Mutating a helical minibinder against a SUKH-4 immunity protein

The starting design is a 94-residue minibinder that lays two helices against a SUKH-4 immunity protein from Actinomycetes. All structures and binding outcomes described here are computed rather than measured.

Target sequence: MNDEQIARDLADRAEIPYPGEWQRPPFRELRLGDRVFALVASDPGLSDIGVDRADGGVWLLPAEGESAQLNTSAAAFTACSKMYAAAAAEAERLAAADVGDDEDEDRGDAFTEYVLERLAAVDPVAVEDENGLWSVAAEELGYSLPL

Starting design: MSESDEKLIEKINNDVDGFVMITNKFAEDAGVKVDVEIVVGEDDGDLKELTLIITIKAEESEKSKKVIKKVKKRFKKLSKKLFNKFEAFKKAKQ

Predicted starting complex, target first:
């Protein structure tokens, strides 16, 4: 995939909980083994987000440690980001109501599962790893809700 | 300690501070207050271990018991996330 196609697929992305800065073409490249990544976001010293030029997969590329795939494609990443943004807005509305409940069950858990299901419907790869960026983002939305 | 070590620790501190602030915002109504301390162990300047210590102070009541149960569950999830990041980071540097 060339830079123009990658930028096009990412153009409509919503904000996500990645602290790194989004890059503009021409993208820097990173070669890891047989894969070549266009670096589309960077958190200096910790990680980059890269798009595999061969298959379009979106990866988290830590400065130290193993790479992890975030999404099957840049288009799927963009769709997940929109899903996340909608869920974050919903969580914000519920938190602003400032009303906990007396139920034994934590409704944050239910909200996390709701977000995970929605993300998986877009791209199952996004939530395969419970410690991955999308899975952690869903958990954090859940525990931002009133106790 | 490297720049990446310092940045990892800063992100862990920020996550913990956010957890404490959010949790206390909602737990206060039930008479529950929470604090979390982070202790990072080093050996020869390398990160070796991460310890999280939670302190839960509460009035005894049925409401506070339910809130404490929820806080403990949320803390367990946070802890699992942070320990996994910390251990993966350490393993990658070996």
């Amino acid at each position: 995939m060339n830079d123009e196609q990658i930028a096009r697929d990412l153009a409509d992305r919503a904000e996500i909980p990645y602290p790194g800065e989004w890059q503009r073409p021409p993208f820097r490249e990173l070669r890891l083994g047989d894969r070549v990544f266009a670096l589309v976001a960077s958190d200096p010293g910790l990680s980059d987000i890269g798009v595999d030029r061969a298959d379009g997969g979106v990866w988290l590329l830590p400065a130290e440690g193993e790479s992890a795939q975030l999404n099957t494609s840049a288009a799927a990443f963009t769709a997940c980001s929109k899903m996340y943004a909608a869920a974050a807005a919903e969580a914000e509305r519920l938190a602003a109501a400032d009303v906990g409940d007396d139920e034994d069950e934590d409704r944050g858990d239910a909200f996390t599962e709701y977000v995970l299901e929605r993300l998986a419907a877009v791209d199952p790869v996004a939530v395969e790893d419970e410690n991955g960026l999308w899975s952690v983002a869903a958990e954090e939305l859940g525990y931002s809700l009133p106790l | 300690m490297s720049e990446s070590d310092e940045k990892l620790i800063e992100k862990i501190n920020n996550d913990v501070d956010g957890f404490v602030m959010i949790t206390n915002k909602f737990a206060e109504d039930a008479g529950v207050k929470v604090d979390v301390e982070i202790v990072v162990g080093e050996d020869d300047g390398d990160l070796k271990e991460l310890t999280l210590i939670i302190t839960i102070k509460a009035e005894e009541s049925e409401k506070s018991k339910k809130v404490i149960k929820k806080v403990k569950k949320r803390f367990k999830k946070l802890s699992k996330k942070l320990f996994n990041k910390f251990e993966a980071f350490k393993k990658a540097k070996q």

On the binder's first helix, Lys7 and Lys11 rest against target Leu46, Phe19 meets target Tyr143, and Phe26 covers target Ala95 and the end of the target chain, Leu145 to Leu147. The second helix presents positive charges to an acidic surface. Its Lys70, Arg74, Lys80 and Lys81 pair with target Asp101, Asp106, Glu130 and Glu140, respectively, while Lys73 and Lys77 share target Asp109. Each variant carries binder mutations made on the current lead, the best design so far.

The prediction for Phe26→Gln is affinity-enhancing. Glutamine gives up the ring's contact with target Ala95 but still lies against Pro146 and Leu147, and it adds hydrogen bonds to the target backbone at Ser144 and Leu145. Satisfying these backbone groups plausibly explains the gain. This variant becomes the current lead.

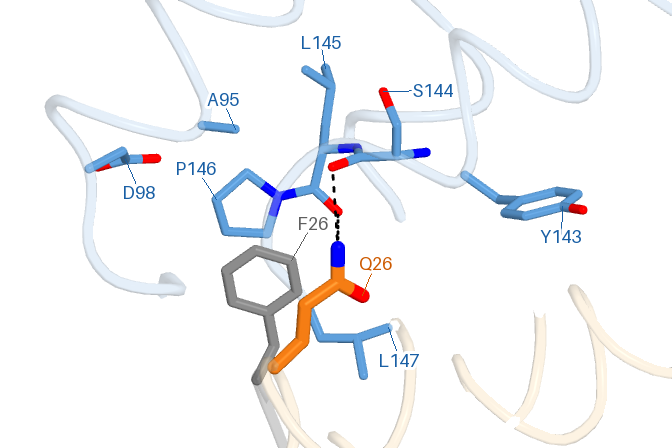
Phe26→Gln beside target Ala95 and Tyr143 to Leu147, with the old side chain gray, the new one orange and target residues blue. In every panel, a dashed line is a polar contact in that particular model; the discussion ignores those that don't recur across predictions.

If we introduce Leu8→Ile + Gln26→Phe, we can expect looser binding. Leu8 only grazes target Leu46, whereas Gln26 makes backbone hydrogen bonds that a phenyl ring cannot. Their loss may matter, but the variant cannot be placed reliably on the target, so its contacts are unknown. The lead stands.

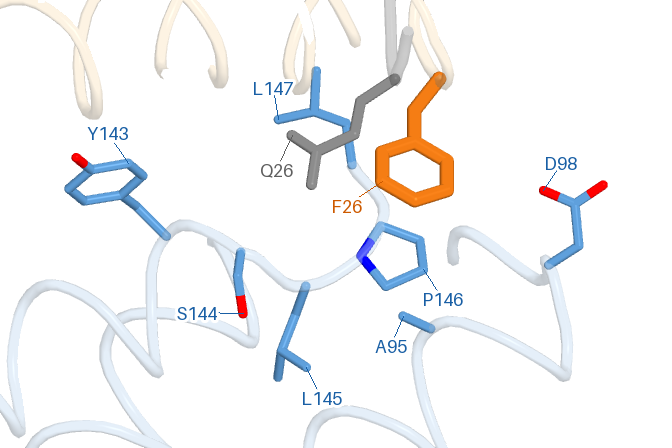
Gln26→Phe with target Ala95, Asp98 and Tyr143 to Leu147.

Computed for Ile22→Leu is tighter binding to the target. Isoleucine brushes target Tyr143, and leucine brushes Ser144 as well, too small a difference to explain much. Elsewhere, binder Lys77 gains contact with target Glu139, and binder Asp15 no longer sits near the like charge of target Glu140, so the benefit may be indirect. Leu22 is carried forward.

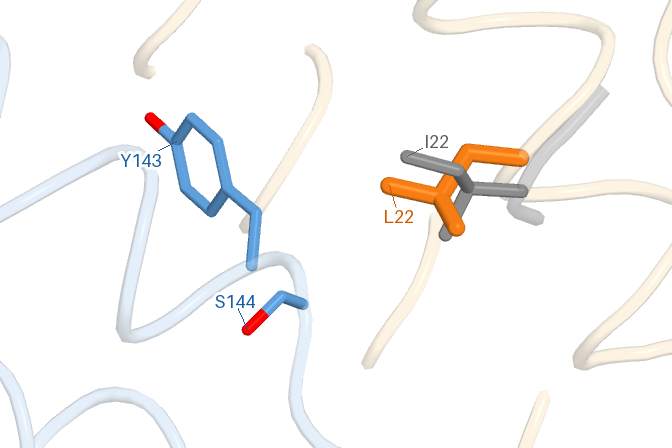
Ile22→Leu beside target Tyr143 and Ser144.

Thr23→Gln + Ile68→Val + Phe89→Arg is predicted to be affinity-enhancing. Where Thr23 hardly reaches target Leu147, Gln23 hydrogen-bonds to the backbone of target Tyr143. Arg89 preserves the ring's packing against target Glu64 and adds a salt bridge, while position 68 has no stable target contact in either form. Both new polar interactions could help, though their effects cannot be separated. All three mutations enter the lead.

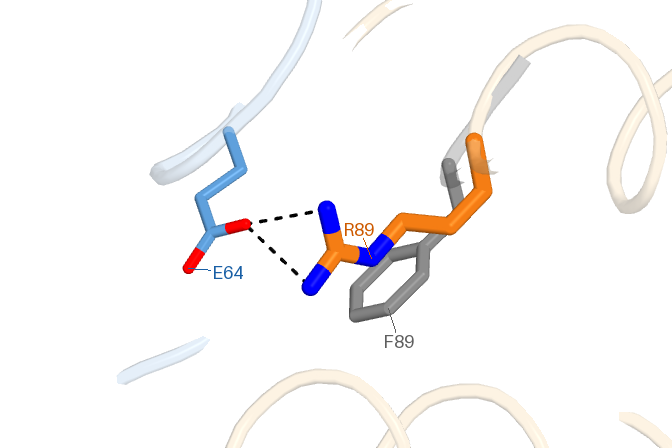
Phe89→Arg beside target Glu64.

If we introduce Lys7→Arg + Gln26→Phe + Val71→Ile, the model shows tighter binding. Lys7 simply rests on target Gly45 and Leu46, whereas Arg7 forms a salt bridge with target Asp43 and a hydrogen bond to the Pro44 backbone. Phe26 trades hydrogen bonds for broader packing, and Ile71, like valine, touches target Leu147. Since glutamine outperformed phenylalanine as a single mutation, the other changes may be compensating here. All three are retained.

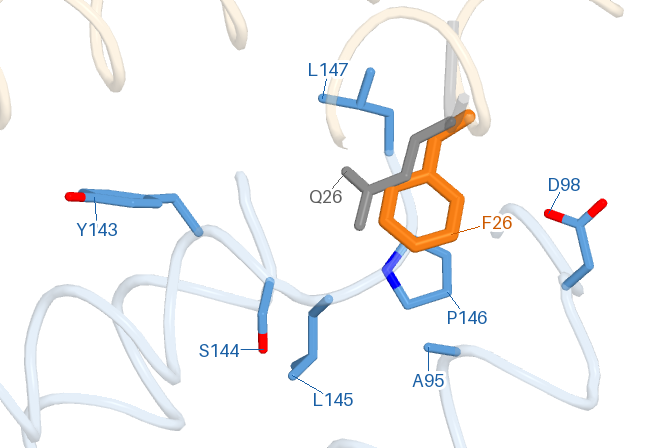
Gln26→Phe among target Ala95, Asp98 and Tyr143 to Leu147.

For Ala27→Phe + Lys66→Asn, the computation gives far weaker binding, with no dependable binding geometry. In the lead, Ala27 lies at the edge of target Leu147, and Lys66 hydrogen-bonds to the backbone of target Asp102. A bulky ring may crowd the first site, and the shorter, neutral asparagine may serve the acidic loop poorly. Neither is kept.

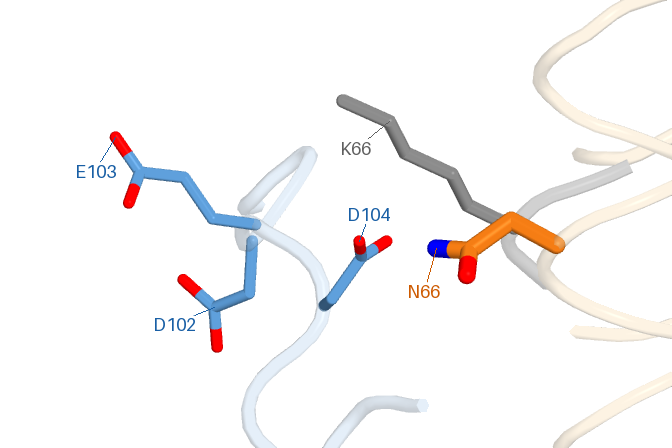
Lys66→Asn with target Asp102, Glu103 and Asp104.

The modelled effect of Leu8→Arg + Arg89→Lys is affinity-reducing. Position 8 remains marginal to target Leu46, but Lys89 scarcely reaches target Glu64, with which arginine formed a salt bridge. Binder Arg7 also loses its bridge to target Asp43. The missing ion pairs are a likely cause, and the lead is unchanged.

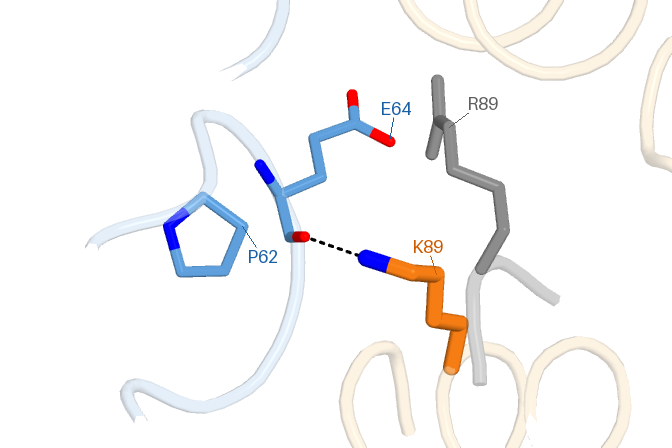
Arg89→Lys near target Pro62 and Glu64.

With Gln23→Ile + Arg89→Tyr, we can expect looser binding. Isoleucine cannot reproduce the side-chain hydrogen bond to the target Tyr143 backbone and only skims Leu147. Tyrosine still leans on target Glu64 but has no charge for a salt bridge. Either loss could account for the decline, and the variant is set aside.

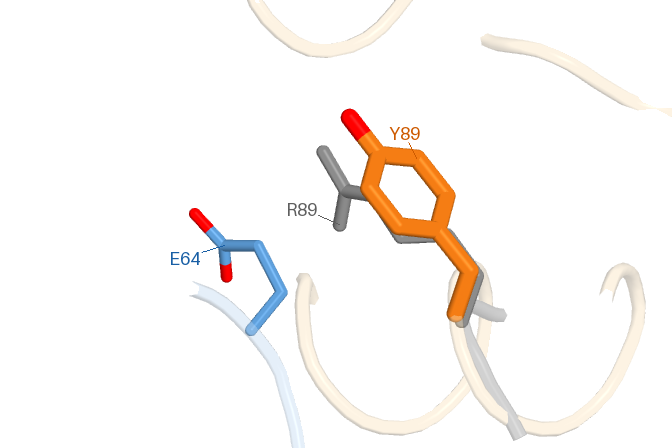
Arg89→Tyr beside target Glu64.

Computed for Leu22→Gln + Lys81→Gln is tighter binding. Gln22 lies against target Ser144, as leucine does. Gln81 stays on target Val136 but exchanges the salt bridge to Glu140 for hydrogen bonds to target Glu139 and Tyr143. Binder Asp15, which had come near target Glu140 again, is also clear of it. A well-placed amide may thus serve better than a charge, even on an acidic surface. The pair joins the current lead.

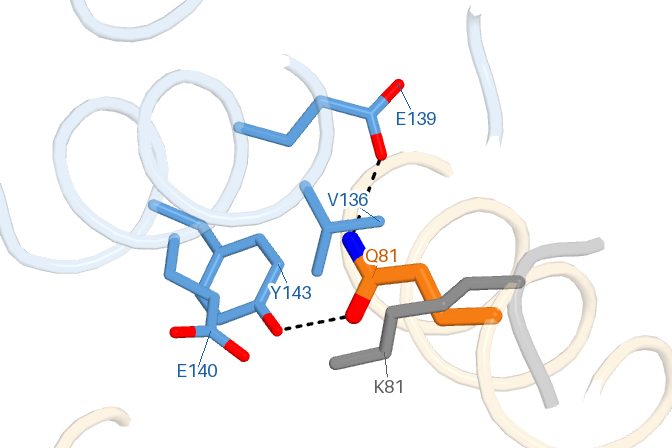
Lys81→Gln with target Val136, Glu139, Glu140 and Tyr143.

The prediction for Gln23→Val + Phe26→Val + Lys70→Asn is strongly affinity-reducing. These mutations remove the amide that bonds to target Tyr143, the ring that covers the target's tail, and the amine that pairs with target Asp101 and bonds to the backbone of Glu103 and Leu147. No trustworthy complex emerges, so the damage cannot be apportioned. The lead stays.

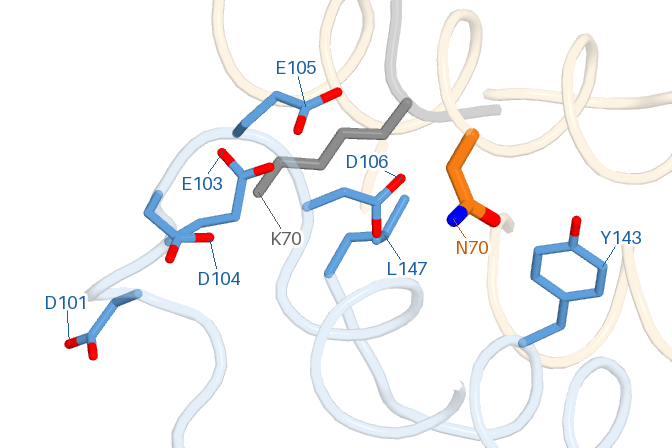
Lys70→Asn with target Asp101, Glu103 to Asp106 and Leu147.

If we introduce Arg7→Pro + Ala92→Leu, the model shows much looser binding. Proline loses arginine's contacts with target Asp43 and Leu46 and, lacking a backbone NH, may disturb the first helix. Leu92 meets target Gly65 and Glu66, whereas alanine meets Glu64. Proline is the likelier culprit, although it is not tested alone. Both mutations are dropped.

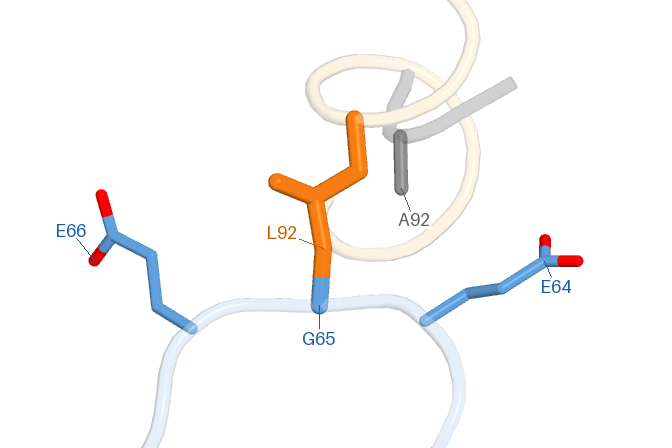
Ala92→Leu beside target Glu64, Gly65 and Glu66.

For Arg74→Tyr, the computed binding is far weaker. Arginine forms a salt bridge with target Asp106, hydrogen-bonds to the backbone of Tyr143 and Leu145, and lies against Tyr143 and Leu147. Tyrosine retains only the Tyr143 packing, and binder Phe26 and Lys70 lose contacts too. This single mutation suggests that the guanidinium group helps organize the surrounding interface. Arg74 remains.

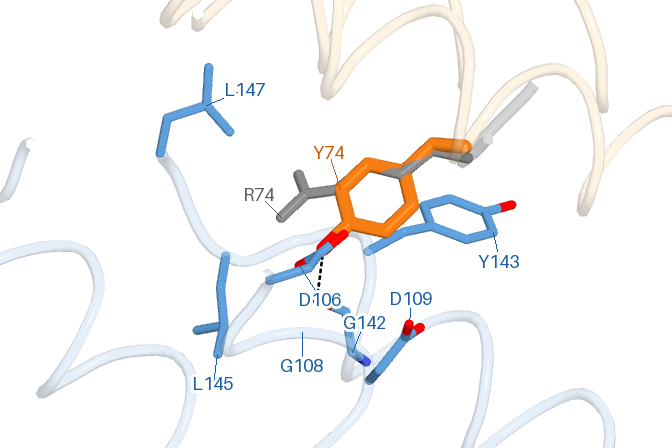
Arg74→Tyr among target Asp106, Asp109, Tyr143, Leu145 and Leu147.

Ser4→Trp + Phe26→Lys + Lys63→His is predicted to be affinity-reducing. Tryptophan, like serine, contacts only target Gly45, and His63 turns a glancing contact with target Asp102 into a hydrogen bond. Lys26 bonds to the target Ser144 backbone but loses the ring's packing against Ala95 and Asp98. Placing a charge against the largely nonpolar tail may outweigh the gains. The variant is not adopted.

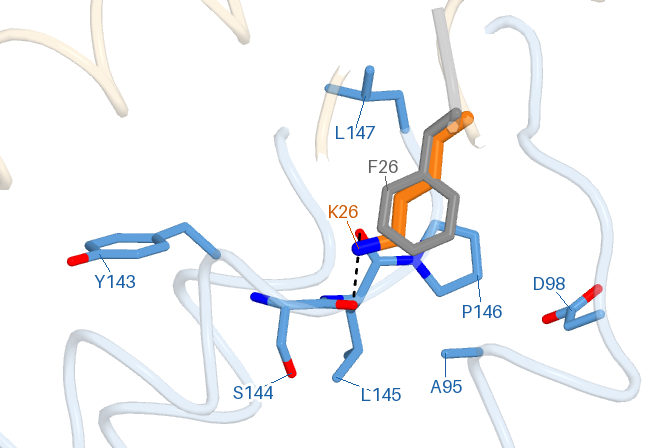
Phe26→Lys with target Ala95, Asp98 and Tyr143 to Leu147.

If we introduce Phe26→Ile + Lys70→Met + Gln81→Phe, we can expect much looser binding. Ile26 covers less of the target than the ring does. Met70 lies along the acidic loop without lysine's backbone hydrogen bonds or its bridge to target Asp101, and Phe81 forfeits the hydrogen bonds to target Glu139 and Tyr143. Nonpolar contact appears a poor substitute for these interactions, and the lead holds.

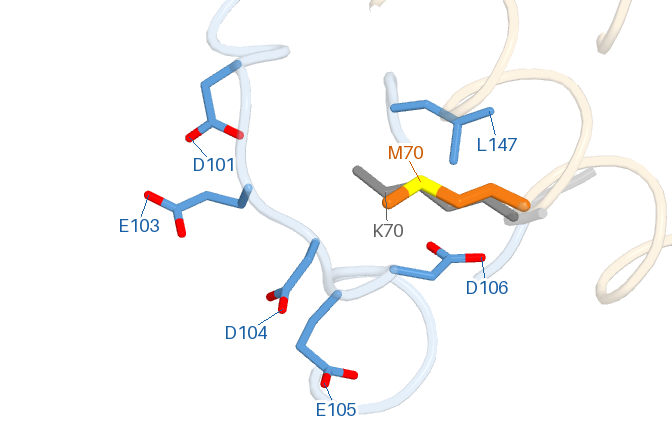
Lys70→Met beside target Asp101, Glu103 to Asp106 and Leu147.

Computed for Ile71→Thr + Lys80→Asp + Arg89→Lys is weaker binding. Thr71 loses most of isoleucine's contact with target Leu147, and the charge reversal at position 80 removes the bridge to target Glu130. Lys89 does form a salt bridge with target Glu64, which arginine merely rests against in this lead, but that seems insufficient. None is carried forward.

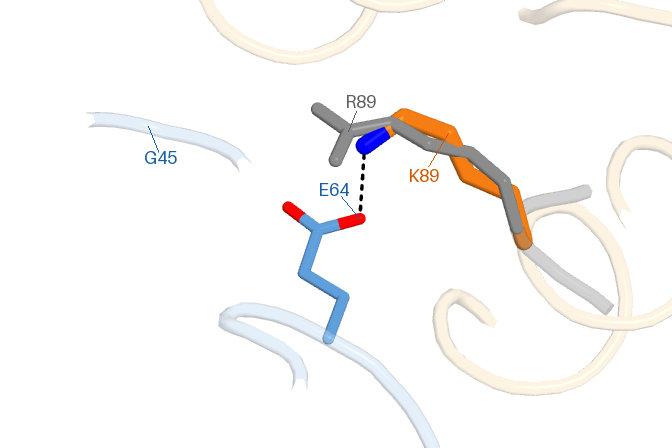
Arg89→Lys near target Gly45 and Glu64.

The modelled effect of Gln23→Glu is strongly affinity-reducing, and no reliable arrangement of the complex is found. Glutamine hydrogen-bonds to the backbone of target Tyr143. Glutamate has nearly the same shape, but it lacks the donor group and brings negative charge toward an acidic target, either of which could explain the loss. Gln23 stays.

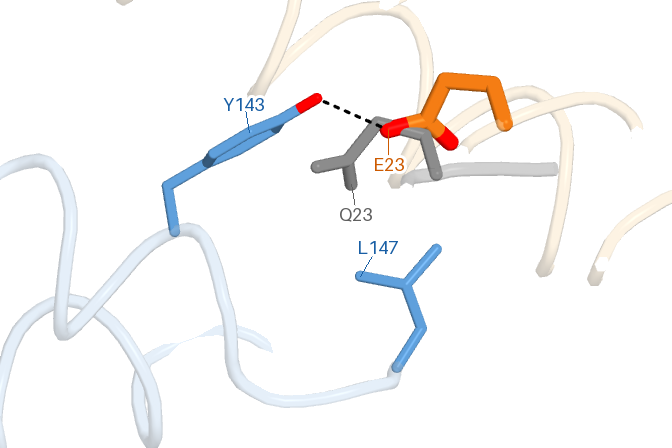
Gln23→Glu with target Tyr143 and Leu147.

The best design overall is the lead established by Leu22→Gln + Lys81→Gln. Relative to the start it carries Lys7→Arg + Ile22→Gln + Thr23→Gln + Ile68→Val + Val71→Ile + Lys81→Gln + Phe89→Arg. It is predicted to bind far better, with a confidently modelled interface.

Final design: MSESDERLIEKINNDVDGFVMQQNKFAEDAGVKVDVEIVVGEDDGDLKELTLIITIKAEESEKSKKVVKKIKKRFKKLSKQLFNKFEARKKAKQ

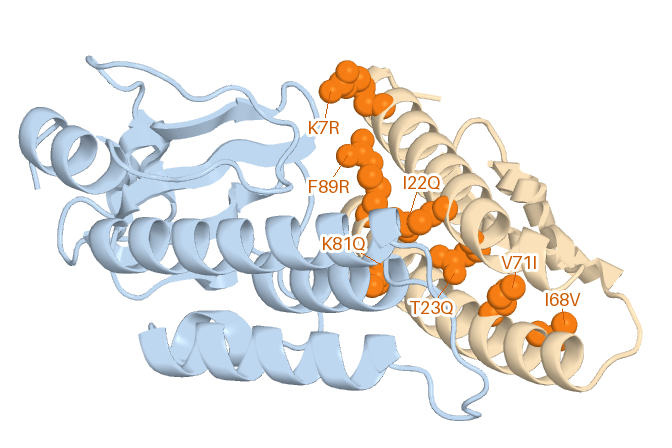
The final complex, with the target pale blue, the binder pale orange and side chains that differ from the start as orange spheres.

The predictions favor a binder that engages both the target's tail, Tyr143 to Leu147, and its neighboring acidic loop. The clearest evidence supports binder Arg74, which links the two, and a neutral hydrogen-bond donor, glutamine, at position 23. Position 26 can use either phenylalanine's broad packing or glutamine's backbone bonds, with glutamine preferred in the one isolated comparison.

Less directly, the combined mutations favor lysines at binder positions 66, 70 and 80, arginines at 7 and 89, a nonpolar side chain at 71 and an amide at 81. The predictions argue against adding acidic residues to the binding face, replacing hydrogen-bonding or ion-paired side chains with nonpolar ones at 23, 70 and 81, and probably against bulk at 27 or proline within the first helix.